The binder covers a mostly helical surface on a DUF2508 family protein from a Bacillota bacterium. Two helices and their connecting loop present a hydrophobic patch bordered by charged side chains, many of them acidic.

Target sequence, possibly one domain of the protein: MFAATKNKDRSWDRKIDDQTEHKEIQVLYKLVNQARDQWQLAREYFEFVKDPELVDLAINNLEAAERRYNYLLKQLREE

Starting design, a 72-residue minibinder: MSPEELEEIRRRLMRLIGEKIEAVLRQLAAAPDDSERRVELEAEKEVLRQFAKMVQPSDSLALFMAVYAALQ

This is the structural model for those sequences.
């Protein structure tokens, strides 16, 4: 009884840990996809920018979006 | 040349400049700190930034052709 219950509890703990890791990977995958989409939007913003005072902002936004995507992609590959 | 045709040329040139900026940014991410390579890449990024700042407000086809040639 105790040994079976203890094994059941340990098996349950591993199952919870696997589910937590699976959720963390799914969240990271979603963040990578969102970052890719925002990077694509930054490219379009730069291509279509209409105000010369916003050109520097568009370039900074493009750089930030690329860095965020690359960082998140690196995290996903390490998983 | 019609205003519409000129706007399309500007837009395509802005897209090309953006692609070149992104290529420089990728190379900067890989470049060692305090390297001559990093200095060269920062200089190229600045040139591309100035091209964008000249092209965006302009209606000069001659400017667009000159910048395009410089990017080749």
């Amino acid at each position: 009884m105790f040994a079976a219950t203890k094994n059941k509890d340990r098996s349950w703990d591993r199952k919870i840990d696997d589910q937590t890791e699976h959720k963390e990977i799914q969240v990271l995958y979603k963040l990578v996809n969102q970052a890719r989409d925002q990077w694509q939007l930054a490219r379009e913003y730069f291509e279509f920018v209409k105000d010369p005072e916003l050109v520097d902002l568009a370039i900074n936004n493009l750089e930030a979006a690329e860095r965020r995507y690359n960082y998140l992609l690196k995290q996903l590959r390490e998983e | 040349m019609s205003p519409e045709e000129l706007e399309e040329i500007r837009r395509r040139l802005m897209r090309l400049i953006g692609e070149k900026i992104e290529a420089v940014l990728r190379q900067l991410a890989a470049a060692p700190d305090d390297s001559e390579r990093r200095v060269e890449l920062e200089a190229e990024k600045e040139v591309l930034r100035q091209f964008a700042k000249m092209v965006q407000p302009s209606d000069s086809l001659a400017l667009f052709m000159a910048v395009y040639a410089a990017l080749q």

At the outset, binder Met14, Ile17, Ile21 and Ala52 gather around target Phe46. The binder's first helix forms salt bridges to target Arg43, Glu47 and Lys50, and its second to Asp56 and Glu63. All structures and all gains or losses in binding are computed predictions, untested by experiment.

## Design 1: K45A

K45A is predicted to be very harmful. Lys45, on the binder's second helix, forms a salt bridge with target Glu63, and with alanine there the binder has no reliable placement. Alanine offers neither charge nor hydrogen bonding, so it probably leaves the glutamate without a partner.

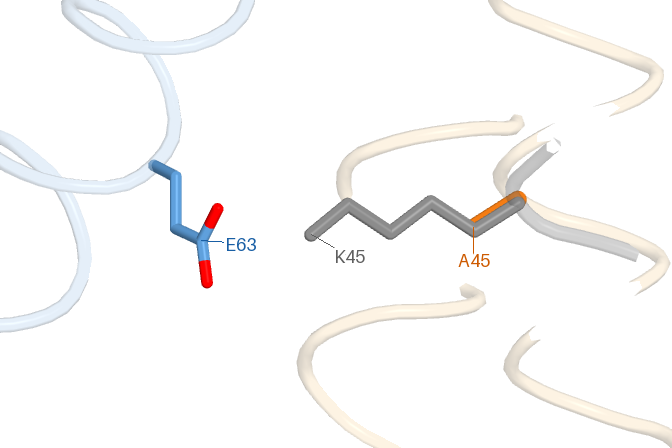
K45A near target Glu63, overlaid on the earlier pose, with the old side chain gray, the new one orange and the target blue. Dashes in these pictures mark polar contacts in a single prediction; the text goes by what most predictions agree on, which may be fewer bonds.

## Design 2: R49V

R49V scores far below the starting design. Arg49, a turn further along the binder's second helix, pairs with target Asp56 while lying against Ile59. Valine is hydrophobic but short and uncharged, and the variant yields no convincing complex.

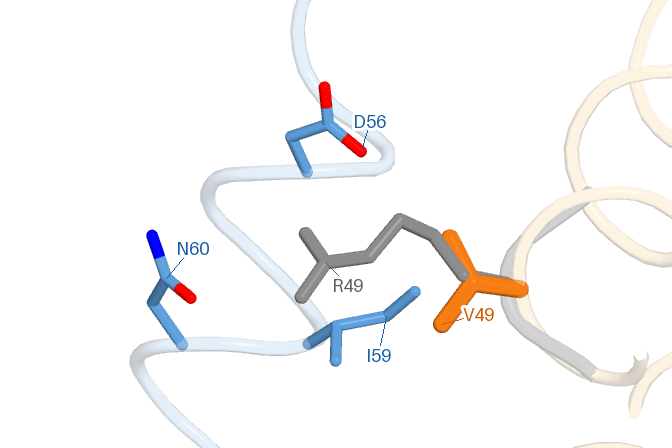
R49V overlaid on the earlier pose, with target Asp56, Ile59 and Asn60.

## Design 3: R49Q

R49Q is also predicted to be very harmful. Glutamine is longer than valine and can donate hydrogen bonds, yet the binding mode is again uncertain. Polarity alone apparently cannot replace arginine's reach and its salt bridge to target Asp56.

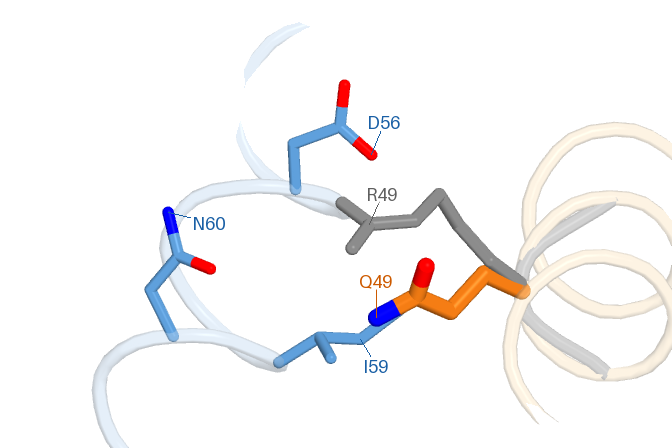
R49Q superimposed on the earlier pose beside target Asp56, Ile59 and Asn60.

## Design 4: G18W

With G18W, the binder scores far below the start. Gly18, on its first helix, only grazes target Phe46, and the tryptophan variant cannot be placed with confidence. The helices may approach too closely here to admit a large ring.

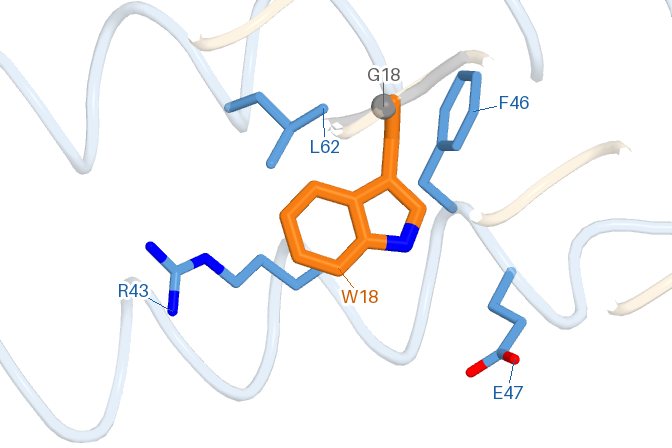
G18W among target Arg43, Phe46, Glu47 and Leu62.

## Design 5: R26Y

R26Y is predicted to be helpful, and this variant becomes the working design. Arg26, at the edge of the interface on the binder's first helix, just brushes target Glu66. Tyrosine makes similarly light contact with Glu66 and Asn70, while elsewhere binder Gln56 stops packing against target Lys50. These small differences do not explain the gain.

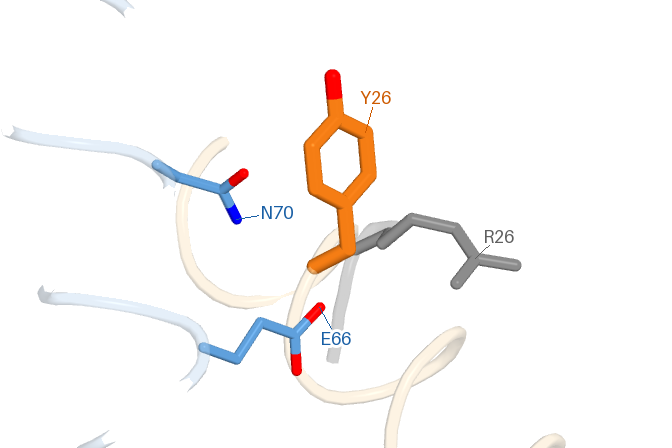
R26Y beside target Glu66 and Asn70.

## Design 6: K45L/K53R

K45L/K53R scores below the working design and is dropped. On the second helix, binder Leu45 gives up the salt bridge to target Glu63 and finds no lasting contact. Binder Arg53 keeps the bridge to target Asp56 but loses the lysine's packing against Val55. Either loss could be responsible.

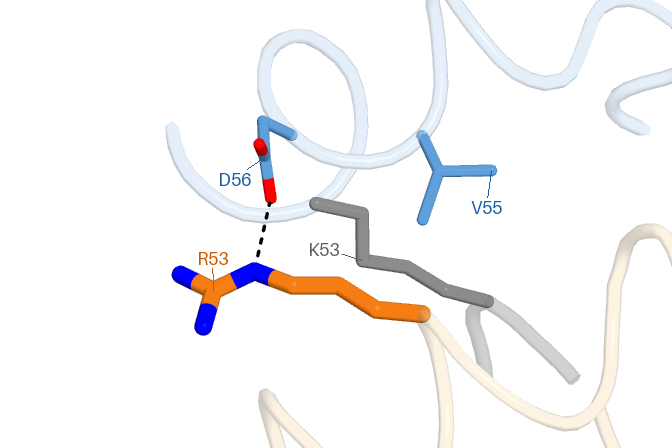
K53R with target Val55 and Asp56.

## Design 7: A29D/Q56R

A29D/Q56R scores above the working design, so both mutations join R26Y. Where alanine had no regular partner, binder Asp29 hydrogen bonds to target Asn70, despite the nearby negative charge of Glu66. Binder Arg56 retains glutamine's hydrogen bond to the backbone of target Val49 but loses the one to Lys50, resting against that like-charged residue instead.

Elsewhere, binder Arg49 gains a hydrogen bond to target Asn60, and binder Leu25 meets target Glu66. Binder Arg15 loses its bridge to target Glu47, and binder Lys45 nears the positive target Arg67. Neither mutation can be credited alone.

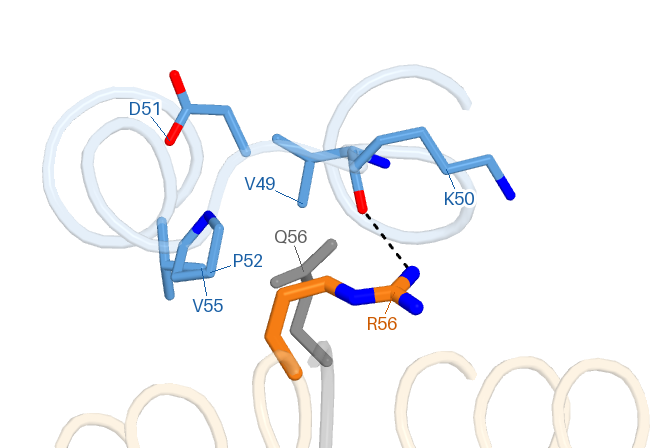
Q56R with target Val49, Lys50, Asp51, Pro52 and Val55.

## Design 8: R56H

R56H is predicted to be very harmful. Histidine preserves the backbone hydrogen bond to target Val49 and the packing around the target's loop. However, binder Glu7 loses its salt bridge to target Lys50, and binder Lys53 and Pro57 come away from target Val55 and Pro52, respectively. The shorter, stiffer side chain may keep its own contacts only by shifting this end of the binder.

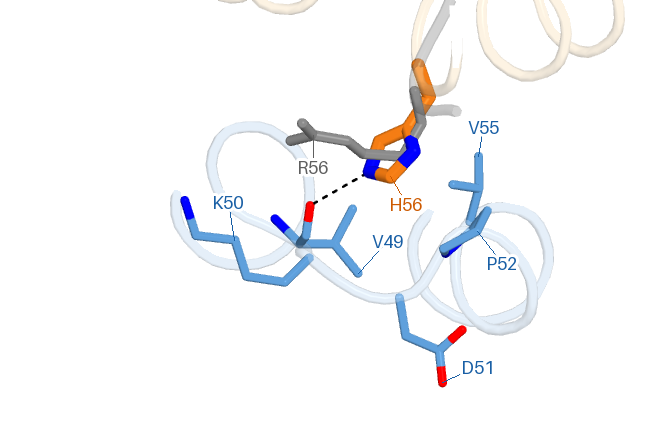
R56H with target Val49, Lys50, Asp51, Pro52 and Val55.

## Design 9: P57G

P57G scores below the working design. Pro57, in the loop after the binder's second helix, rests on target Pro52, which glycine hardly reaches. Removing the ring probably costs a small hydrophobic contact and may also loosen the loop.

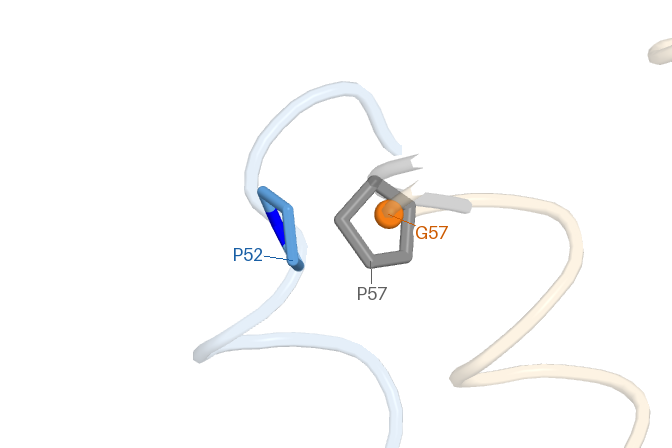
P57G next to target Pro52.

## Design 10: D29S/A52F

The pair D29S/A52F is predicted to be very harmful. In the working design, binder Asp29 bonds to target Asn70 and binder Ala52 sits against target Phe46; the variant has no dependable bound arrangement. Phenylalanine could overfill the space beside the hydrophobic patch, but its effect cannot be separated from that of the serine.

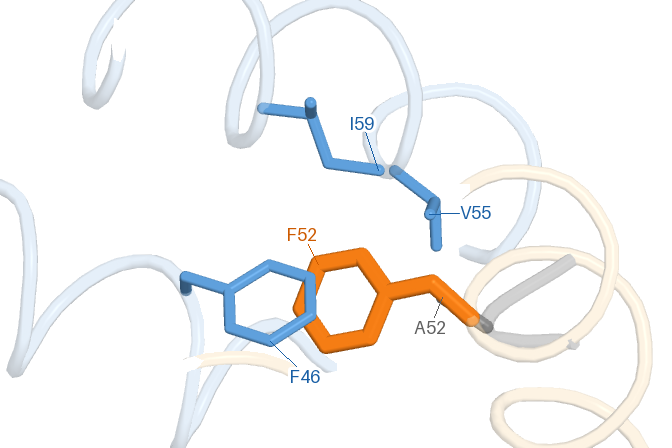
A52F overlaid on the earlier pose, with target Phe46, Val55 and Ile59.

## Design 11: R49H

R49H scores far below the working design. Binder Arg49 by now engages both the side chain and backbone of target Asp56, lies on Ile59 and hydrogen bonds to Asn60. Histidine, like valine and glutamine, leaves the binder's position unresolved. All three results suggest a need for a long side chain with a charged tip that donates several hydrogen bonds.

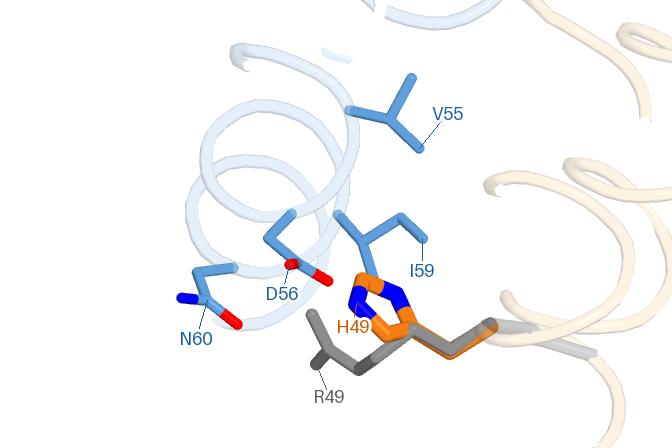
R49H superimposed on the earlier pose near target Val55, Asp56, Ile59 and Asn60.

## Design 12: R15K/P57N

Together, R15K/P57N is predicted to be very harmful. Binder Lys15 still lies against target Glu47, and binder Asn57 still meets target Pro52. The only loss is the like-charge approach of binder Lys45 to target Arg67, so the contacts do not account for the result. Lost proline rigidity would fit both this design and P57G, though R15K may contribute.

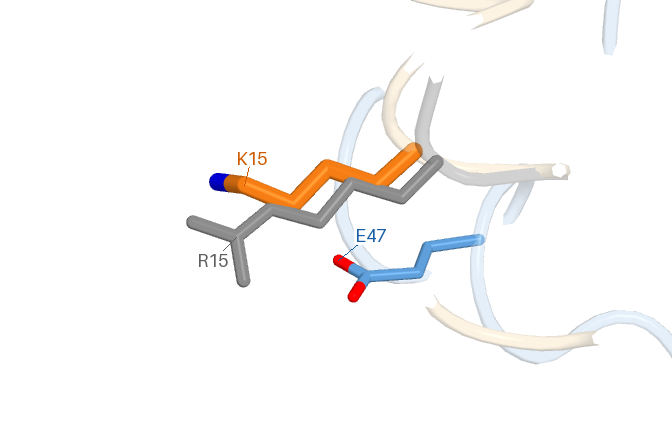
R15K beside target Glu47.

## Design 13: R15F/K45N

R15F/K45N is predicted to be harmless, scoring about level with the working design, and is not carried forward. Binder Phe15 keeps the packing against target Glu47 and adds a backbone hydrogen bond to Arg43. Binder Asn45 replaces the salt bridge to target Glu63 with a hydrogen bond and removes a positive charge near Arg67.

Binder Glu22 also picks up contacts with target Trp39 and Glu66, and binder Leu25 with target Arg67, while binder Arg11 loses packing against target Glu47. A neutral polar partner may suffice for Glu63, although the two mutations could be offsetting each other.

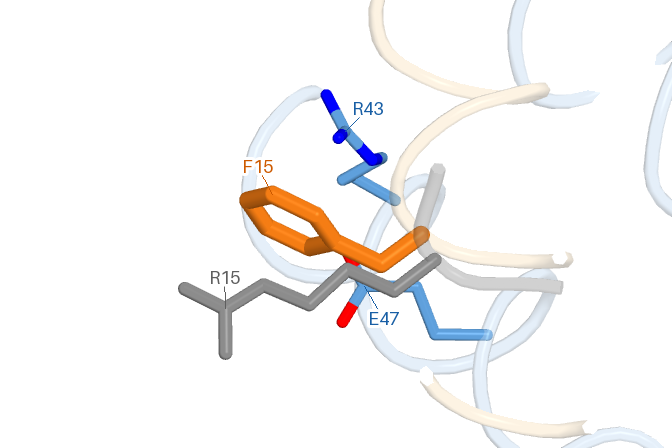
R15F with target Arg43 and Glu47.

## Design 14: L25T

L25T scores above the working design and is kept. On the binder's first helix, leucine contacts target Glu63 and Glu66, whereas threonine contacts Glu66 and Arg67. Binder Asp29 gains a salt bridge to target Arg67, and binder Lys45 no longer sits close to that charge. Binder Glu22 gains a hydrogen bond to target Trp39 and packing against Glu66. A smaller, polar residue plausibly lets the helix settle better onto this charged stretch.

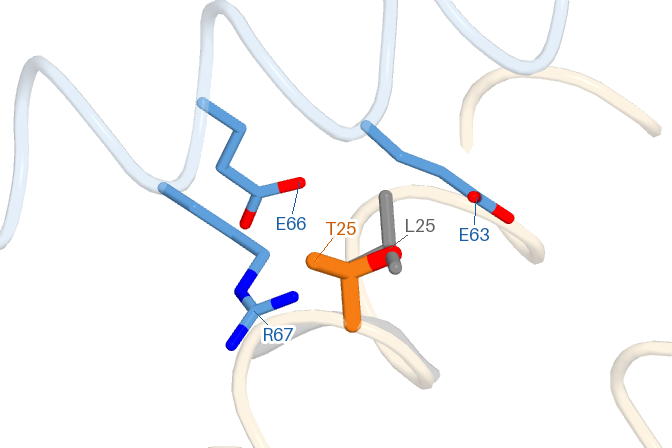
L25T with target Glu63, Glu66 and Arg67.

## Design 15: E22I

E22I is predicted to be very harmful. Binder Glu22 hydrogen bonds to target Trp39, pairs with Arg43 and lies against Trp39, Leu62 and Glu66. Isoleucine touches the same residues but can make neither polar interaction. Binder Glu19 takes up a bridge to target Arg43 and binder Thr25 reaches target Glu63, apparently without making up for the missing carboxylate.

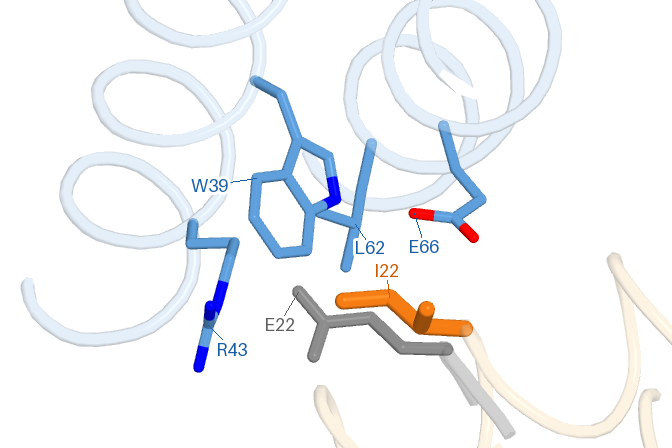
E22I among target Trp39, Arg43, Leu62 and Glu66.

## Design 16: E22D

E22D scores far below the working design. Aspartate retains the negative charge but is one carbon shorter, and no trustworthy complex emerges. Taken with E22I, this suggests that engaging target Trp39 and Arg43 requires both glutamate's charge and its length.

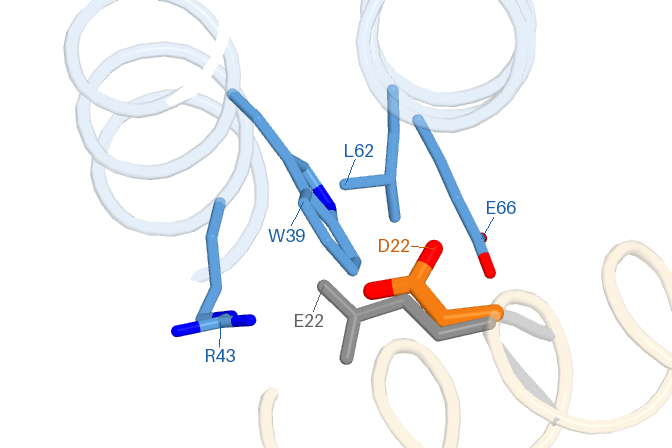
E22D overlaid on the earlier pose, with target Trp39, Arg43, Leu62 and Glu66.

## Design 17: K45R

K45R is predicted to be very harmful. At this stage binder Lys45 rests against target Glu63 without a salt bridge, and the arginine variant finds no well-defined binding mode. Positive charge is evidently not enough, and arginine's broader tip may fit poorly here.

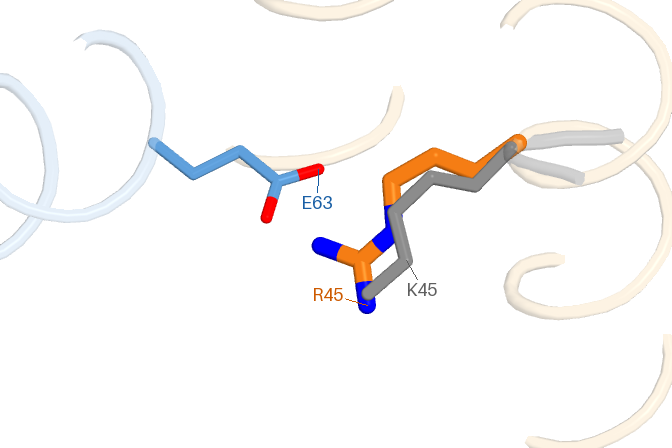
K45R superimposed on the earlier pose beside target Glu63.

## The final design and the target's preferences

The best design carries L25T/R26Y/A29D/Q56R. It scores far above the start, and its interface is predicted with confidence.

Final sequence: MSPEELEEIRRRLMRLIGEKIEAVTYQLDAAPDDSERRVELEAEKEVLRQFAKMVRPSDSLALFMAVYAALQ

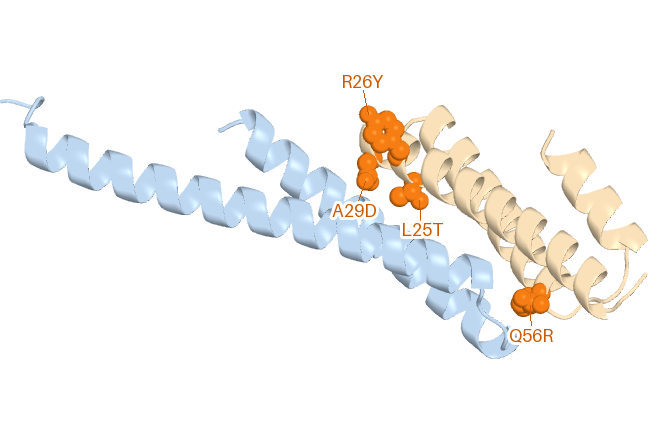
The final complex, with the target pale blue, the binder pale orange and the side chains changed by L25T/R26Y/A29D/Q56R as orange spheres.

The predictions favor a binder that covers target Phe46 and Ile59 with Met14, Ile21 and Ala52 and flanks them with long charged side chains. The clearest preferences are binder Glu22, facing target Trp39 and Arg43, and binder Arg49, spanning target Asp56, Ile59, Asn60 and Glu63. Binder Glu7, Arg11 and Lys53 add salt bridges to target Lys50, Glu47 and Asp56, respectively, though none is tested alone.

Around the target's loop, the predictions favor binder Arg56 followed by Pro57. Near target Glu66, Arg67 and Asn70, they favor a small polar threonine at binder position 25 and tyrosine at 26, with aspartate at 29 supported only jointly with Arg56. Binder position 45 appears to suit lysine, or possibly asparagine, opposite target Glu63.

They argue against a bulky ring at binder position 18 and perhaps 52, against shortening or neutralizing 22 and 49, and against histidine at 56 or losing the proline at 57. Even swaps that preserve charge deserve caution, since E22D and K45R are both predicted to weaken binding sharply.